The target was a blue (type 1) copper domain protein from Conexibacter, possibly a single domain of it: MRRRVTCLALLSTGAAALLPAVTGAAGSSGSPAAHAAATRTVVLRDIAFNPSRVTIHRGDRVTWQWRDGRTRHNVTSRSFRSASTRSSGSYSVTFGRPGTFAYHCTLHPGMTGSVVVRR

The starting nanobody, numbered sequentially along the chain: DVQLQASGGGSVQAGGSLRLSCVASQNMYLFTILGWYRQVPGSQRERVALIHRGRMRYAGSVEGRFTISRDNAKNSIYLQMNNLKPEDSAVYYCRATYKRMYWGQGTQVTVSS

Predicted complex (target, then binder):
Amino acid sequence: MRRRVTCLALLSTGAAALLPAVTGAAGSSGSPAAHAAATRTVVLRDIAFNPSRVTIHRGDRVTWQWRDGRTRHNVTSRSFRSASTRSSGSYSVTFGRPGTFAYHCTLHPGMTGSVVVRR
Amino acid sequence: DVQLQASGGGSVQAGGSLRLSCVASQNMYLFTILGWYRQVPGSQRERVALIHRGRMRYAGSVEGRFTISRDNAKNSIYLQMNNLKPEDSAVYYCRATYKRMYWGQGTQVTVSS
């Protein structure tokens, strides 16, 4: 049966730096000791951020997904890099510092959210 | 500072009708977004109907059966629910948005087969 998933070499001695780990999408970042950052999703739908408040740990990522048809939205913040106005696609930010990071859509009064980053 | 009071829930047999009401403590004309949402235990709260700039959006499962409306003079929004089905059973929440998003307390709708 198809047992192997990767083109790993079999040599036993000191091959750590020789073989890339078979993990994630980009590059060979497969260090077994690394704690993978978690990703939380916020969906833009019904002229709202869903959920409007997300709690993460430092190092985690938040991904915003536009799912409100042709209605345009942005993710505007004074505390992290804003996403420009669009009606489709996604946008991600990795949060490195604890705190509460507010944001809103400038097109729709009351369309607000926050990211709470814990240690 | 905005209070939303929802009412009109109850029990009804399949095929029946109910009208939900939601009264705002502020001038309803100020709100740019009005809606009704529903939630069953264990699921996310989901949009049933929404008004934005005079345009309505409905969940596909309720289109043709439910009608959202507003009455600015009474500071109210309504959800007329016709031809109710058991899968329409949920807690229903009204939404109004102006500078902030406000939610009413839920009103239970139970449809028996």
């Amino acid at each position: 049966m198809r047992r192997r998933v990767t083109c790993l070499a079999l040599l036993s001695t000191g091959a750590a730096a020789l073989l890339p780990a078979v993990t994630g999408a980009a590059g060979s970042s497969g260090s077994p000791a690394a704690h993978a950052a978690a990703t939380r999703t916020v969906v833009l739908r019904d002229i709202a951020f869903n959920p409007s408040r997300v709690t993460i740990h430092r190092g985690d990522r938040v991904t915003w997904q536009w799912r409100d048809g042709r209605t345009r939205h942005n993710v505007t913040s004074r505390s992290f890099r804003s996403a420009s106005t669009r009606s489709s696609g996604s946008y991600s930010v990795t949060f490195g510092r604890p705190g509460t990071f507010a944001y809103h859509c400038t097109l729709h009064p009351g369309m607000t959210g926050s990211v709470v980053v814990r240690r | 500072d905005v209070q939303l009071q929802a009412s009109g829930g109850g029990s009804v047999q399949a095929g029946g009708s109910l009208r939900l009401s939601c009264v705002a403590s502020q001038n309803m004309y100020l709100f740019t977004i009005l809606g009704w949402y529903r939630q069953v235990p264990g699921s996310q709260r989901e949009r049933v109907a929404l008004i934005h700039r005079g345009r309505m959006r409905y969940a596909g499962s309720v289109e043709g059966r439910f009608t959202i409306s507003r009455d600015n003079a009474k500071n109210s929004i309504y959800l007329q629910m016709n031809n109710l089905k058991p899968e329409d059973s949920a807690v229903y929440y009204c939404r109004a948005t102006y500078k902030r998003m406000y939610w009413g307390q839920g009103t239970q709708v139970t449809v028996s087969s």

All structures and binding outcomes here were computed, not measured.

Let's talk about L50V+H52N, in CDR2. It was predicted to hurt binding badly. Binder L50 had rested against target D46, and H52 against target I47, but the candidate had no reliable pose. Shortening both side chains may have removed too much contact surface.

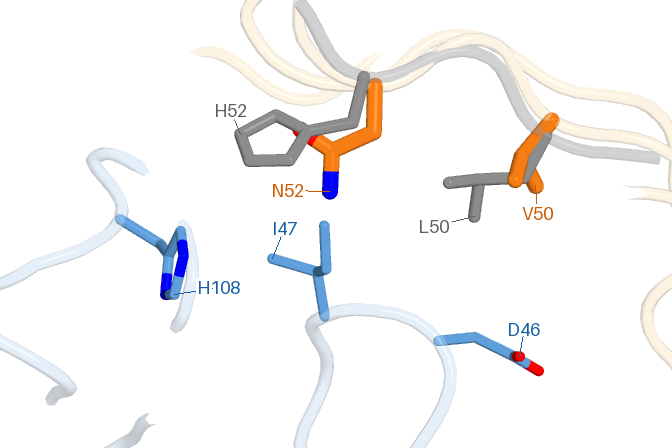
L50V+H52N overlaid on the earlier pose near target D46, I47 and H108, with old side chains gray, new ones orange and target residues blue. In every panel, a dashed line is a polar contact in that particular model; only those that persist from model to model count as bonds in the text.

Given H52Q+R95S+K99H, the candidate was expected to fall far short of the baseline, which was still the starting design. No convincing complex emerged. In CDR3, K99 had only grazed target G110, but R95 had hydrogen-bonded to the backbone of target D46 and I47. Serine probably could not reach that far, though losing the H52 ring may also have mattered.

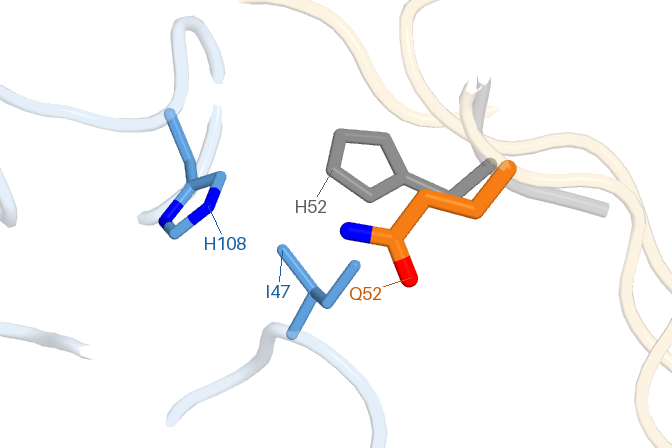
H52Q overlaid on the earlier pose beside target I47 and H108.

The T97L candidate was modelled as binding much more weakly than the baseline. Binder T97, in CDR3, had sat against target G110, and with leucine the pose became uncertain. Glycine lets a partner come close to the backbone, so a larger, wholly nonpolar side chain may have fitted poorly.

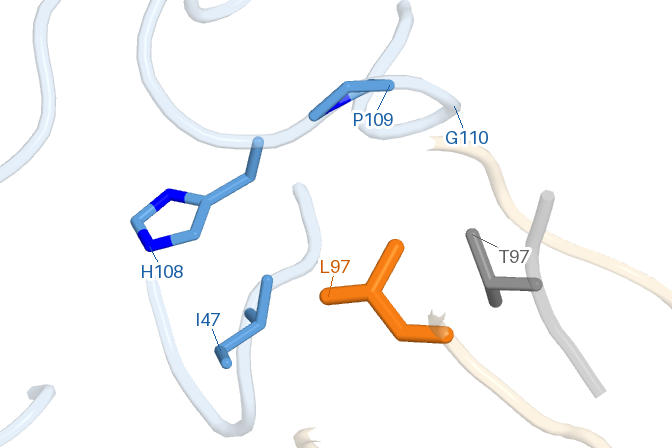
T97L near target I47, H108, P109 and G110.

Take I33P, in CDR1. It did major harm to predicted binding. The isoleucine had made a hydrophobic contact with target I47, and no dependable pose replaced it. Proline restricts the backbone and lacks an amide hydrogen, so it may have distorted the site.

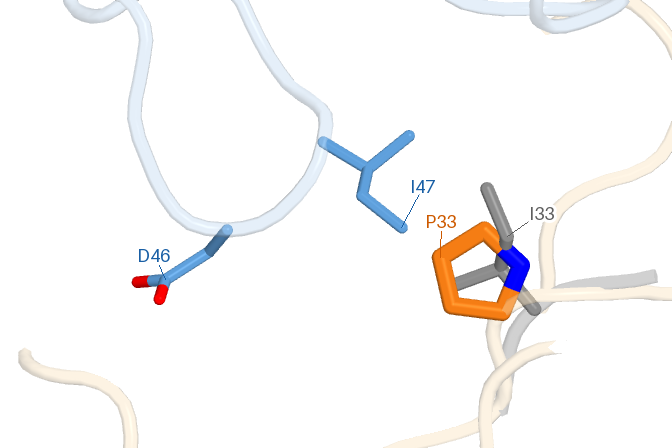
I33P overlaid on the earlier pose near target D46 and I47.

With I33V, the candidate was expected to surpass the baseline. Valine kept the contact with target I47, while binder T32 gained a hydrogen bond to the backbone of target P109. Trimming one carbon while staying branched and hydrophobic perhaps let CDR1 settle closer. V33 joined the baseline.

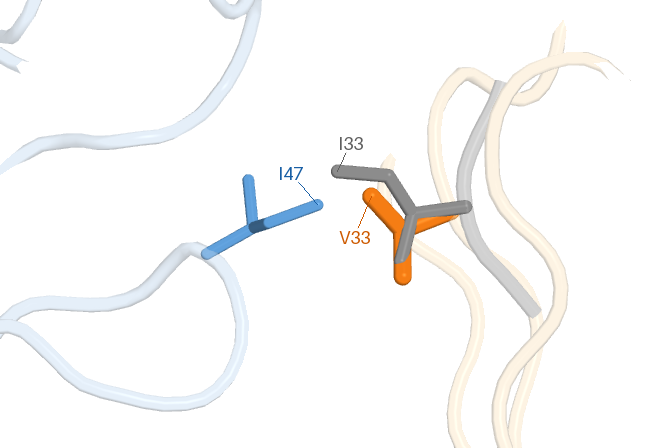
I33V beside target I47.

The L50H+H52V+K99T candidate showed far weaker predicted binding than that baseline. It could not be placed reliably on the target. The binder's contacts with target D46 and I47 were again altered together, along with a light touch on G110 and T112, so no single swap could be blamed.

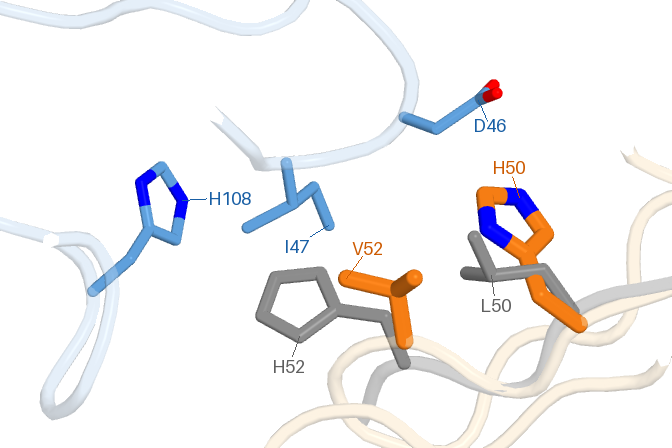
L50H+H52V overlaid on the earlier pose near target D46, I47 and H108.

Consider M56L+Y98L+K99W. It helped predicted binding. Binder position 56, in CDR2, had no stable target contact either way. Position 98 still only brushed target P109 and G110, and position 99 G110 and T112. Binder R57, however, gained a salt bridge to target D46. The effect may have been indirect, and all three swaps were carried forward without individual credit.

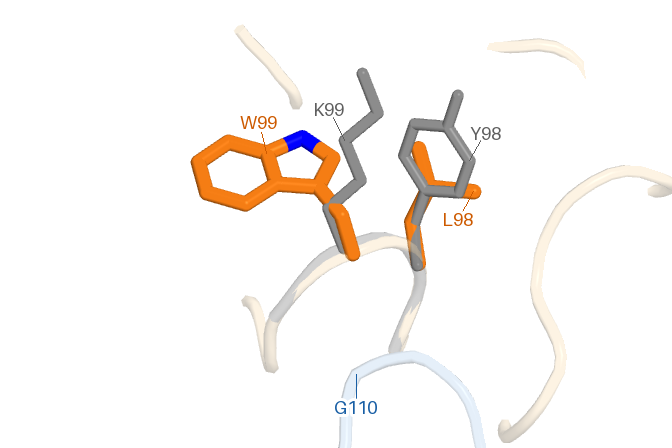
Y98L+K99W near target G110.

Given H52W, the candidate was expected to fall short of the baseline. Tryptophan kept histidine's contact with target I47 and also reached target H108. The contacts did not explain the decline, but touching more of the target was evidently not enough.

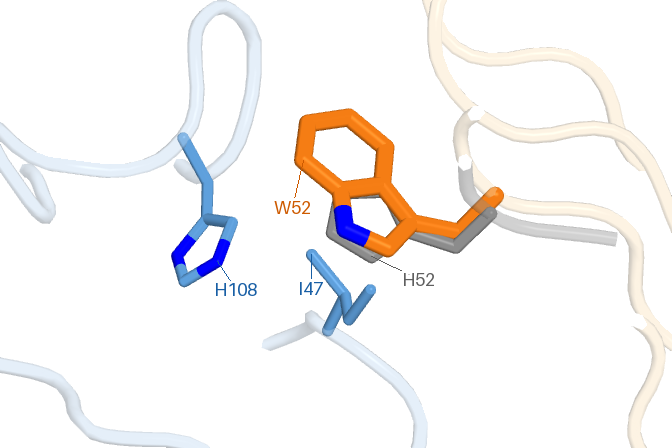
H52W beside target I47 and H108.

The R57T+T97R candidate came out with much weaker predicted binding. It had no trustworthy pose. Binder R57, in CDR2, had formed salt bridges with target D46 and D68 and a hydrogen bond with T71, a network too extended for a short, neutral threonine. A long arginine at 97 may also have crowded target G110.

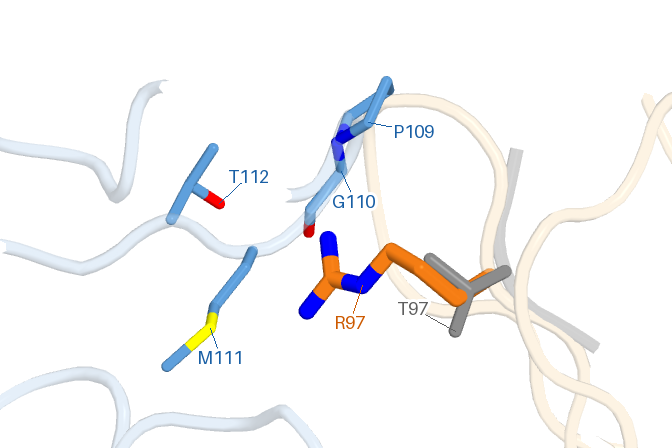
T97R overlaid on the earlier pose near target P109, G110, M111 and T112.

Now for F31M+T97N. It improved predicted binding. Neither residue at binder position 31, in CDR1, held a lasting target contact. N97 lay against target G110 as threonine had, while binder L50 lost its contact with target D46. A compact, neutral amide plausibly suited the backbone there, although the contacts showed no obvious gain. Both swaps entered the baseline.

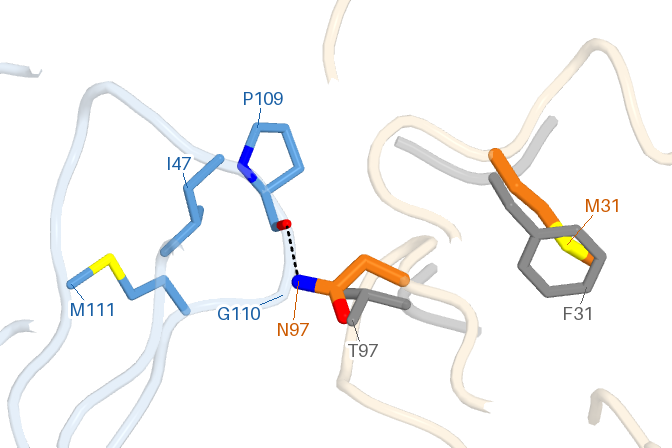
F31M+T97N with target I47, P109, G110 and M111.

With N97V+L98T, the candidate was expected to trail the baseline by a wide margin. The pose shifted: binder position 97 moved from target G110 to I47, and position 98 lost its light contacts. Binder T32 reached target I47 and binder Q44 met target R53. In exchange, the binder lost the packing of framework R47 against target D46, that of H52 against I47, and the R57 salt bridge to D68.

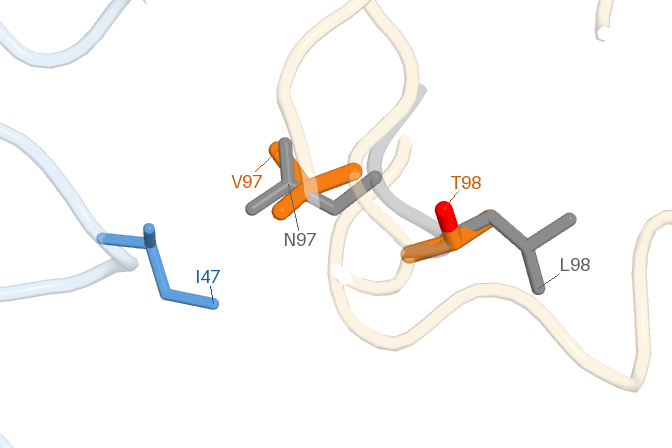
N97V+L98T near target I47, with the old binder overlaid on the new pose.

N97V alone also gave far weaker predicted binding. Valine again moved to target I47, and the same R47, H52 and R57 contacts disappeared. Binder V33 and L50 now touched target D46, and binder Q44 hydrogen-bonded to the backbone of target R53. This swap was thus enough to shift the pose, perhaps because valine preferred a hydrophobic neighbor.

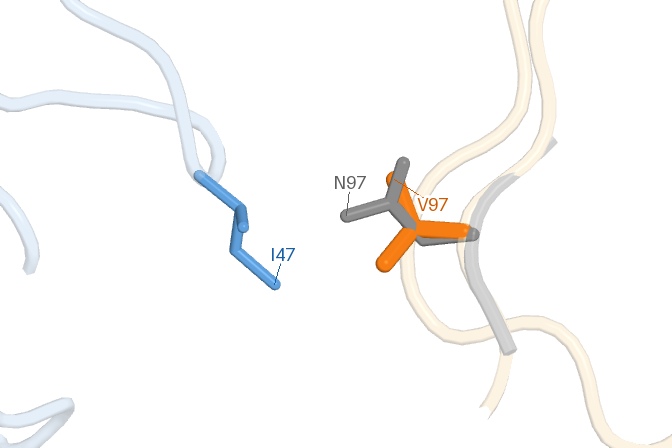
N97V near target I47, with the old binder overlaid on the new pose.

Let's look at R57N+N97Q+R100N. It hurt predicted binding severely. Binder Q97 stayed against target G110 and added a hydrogen bond to the P109 backbone, while position 100 still just skimmed G110. Binder W99 gained a backbone hydrogen bond with G110, and L50 returned to target D46. But N57 lost both salt bridges and the bond to target T71, which probably outweighed those gains.

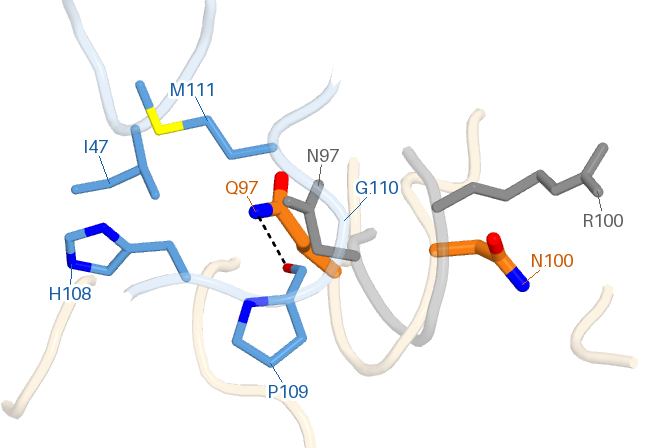
N97Q+R100N near target I47, H108, P109, G110 and M111.

Given N97D, the candidate was expected to bind less well than the baseline. It adopted a different pose, trading the contact with target G110 for a hydrogen bond to target H108. Aspartate is about the size of asparagine, so its negative charge, or the loss of the amide's hydrogen-bond donor, was the likely cause.

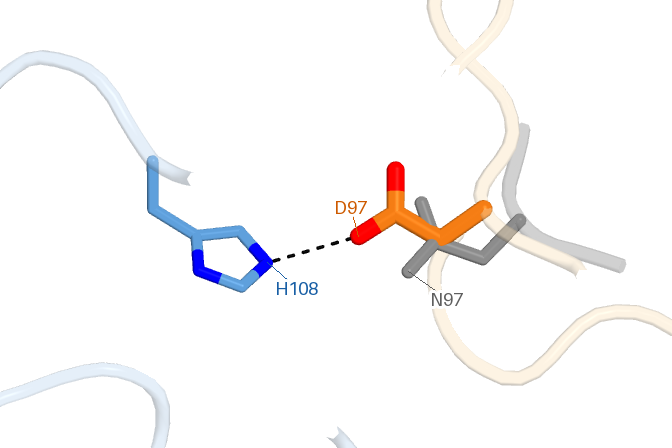
N97D beside target H108, with the old binder overlaid on the new pose.

The R95K+R100P candidate was computed to bind much more weakly, and its pose was unresolved. Lysine kept the charge of binder R95 but lacked the broad guanidinium group suited to bonding with the backbone of both target D46 and I47. Proline, replacing a residue that scarcely met target G110, could also have bent CDR3.

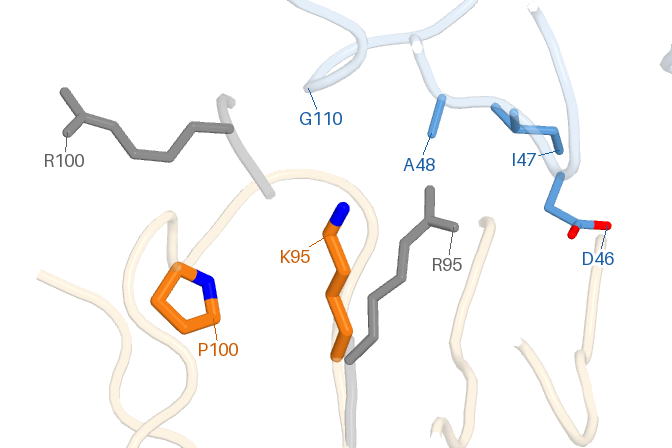
R95K+R100P overlaid on the earlier pose near target D46, I47, A48 and G110.

Take L98V, in CDR3. It reduced predicted binding. Where leucine had brushed target P109 and G110, valine formed a backbone-to-backbone hydrogen bond with G110. The contacts left the decline unexplained.

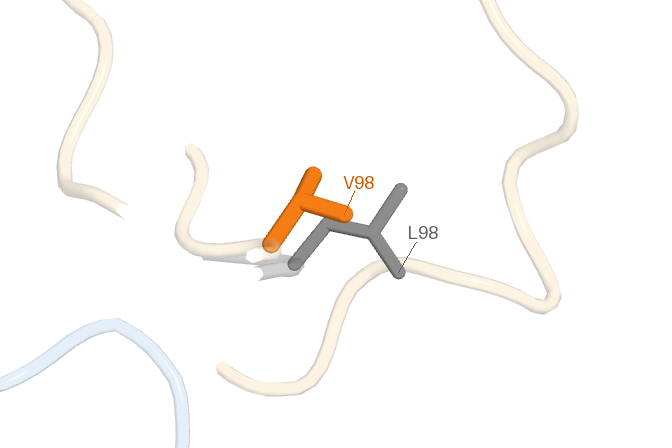
L98V, with no target residue close enough to be drawn.

With V33D+L98V+R100Y, the candidate was expected to fall well below the baseline. No credible pose was found. Binder positions 98 and 100 had been marginal contacts, whereas V33 had packed against target I47. A negative charge beside that hydrophobic residue, and near acidic D46, was a likely problem, though it was not tested alone.

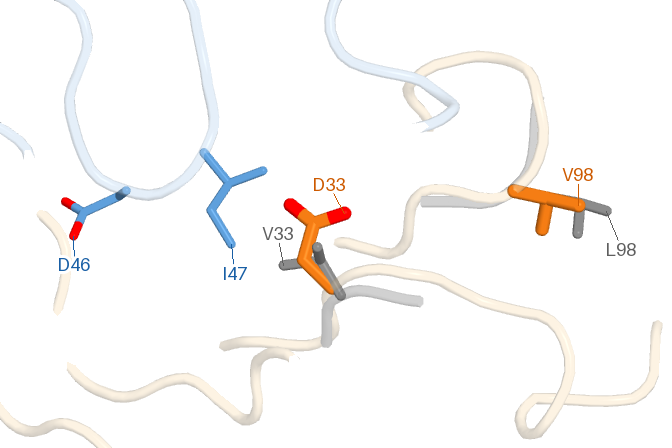
V33D+L98V overlaid on the earlier pose near target D46 and I47.

The N97T candidate showed weaker predicted binding than the baseline. The restored threonine still sat against target G110, and binder L50 regained target D46. Since M31 stayed in place, this reversal suggested that asparagine itself had contributed to the earlier gain, for reasons the contacts did not reveal.

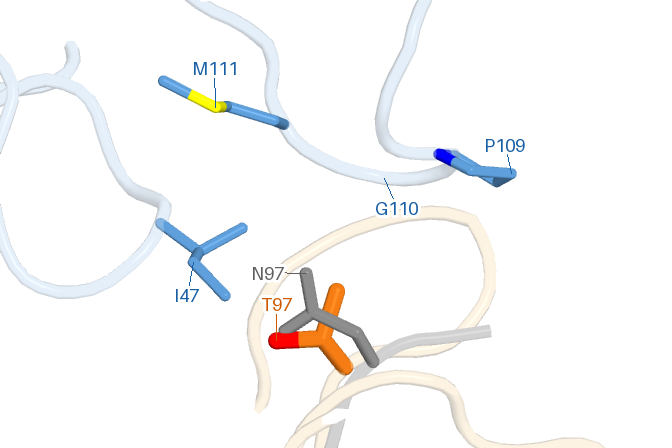
N97T near target I47, P109, G110 and M111.

Consider R57M+W99M. It hurt predicted binding. Binder M99 made only glancing contact with target G110 and T112, much as tryptophan had with G110. M57 lost the links to target D46, D68 and T71. Methionine is long but uncharged, which pointed to arginine's charge and hydrogen bonding as the missing features.

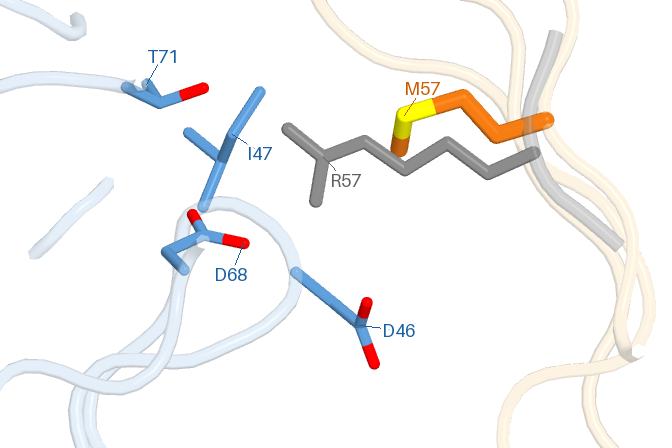
R57M near target D46, I47, D68 and T71.

The best design overall carried F31M+I33V+M56L+T97N+Y98L+K99W. It was predicted to bind far better than the start, with moderate confidence in its interface: DVQLQASGGGSVQAGGSLRLSCVASQNMYLMTVLGWYRQVPGSQRERVALIHRGRLRYAGSVEGRFTISRDNAKNSIYLQMNNLKPEDSAVYYCRANLWRMYWGQGTQVTVSS

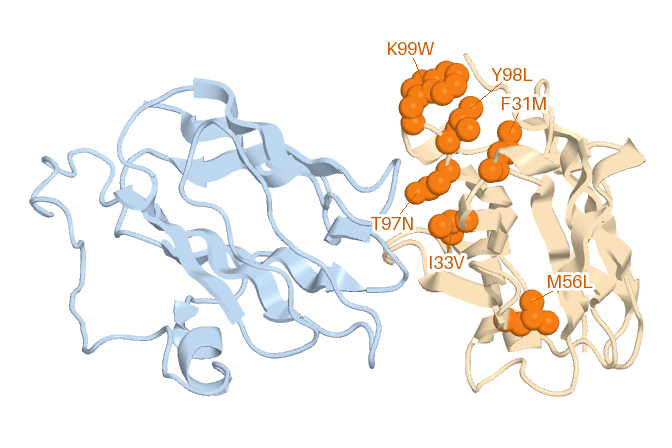
The final complex, with the target pale blue, the binder pale orange and side chains that differ from the start as orange spheres.

For this mostly loop-based target site, the predictions favored arginines facing its acidic and backbone groups. Binder R47 paired with target D46, R57 with D46, D68 and T71, and R95 with the backbone of D46 and I47. Every candidate replacing R57 or R95 fared worse, though each carried other swaps too. Binder R47 was never varied, nor was M101, which packed against target A48.

Around target I47, the predictions favored a small, branched hydrophobe at binder position 33 and histidine at 52. Against target G110, they favored a compact, neutral, polar residue at 97, with asparagine ahead of threonine. They argued against proline and probably aspartate at 33, tryptophan at 52, valine at 98, and hydrophobic or acidic residues at 97. New contacts did not make up for losing the R57 network or shifting the pose.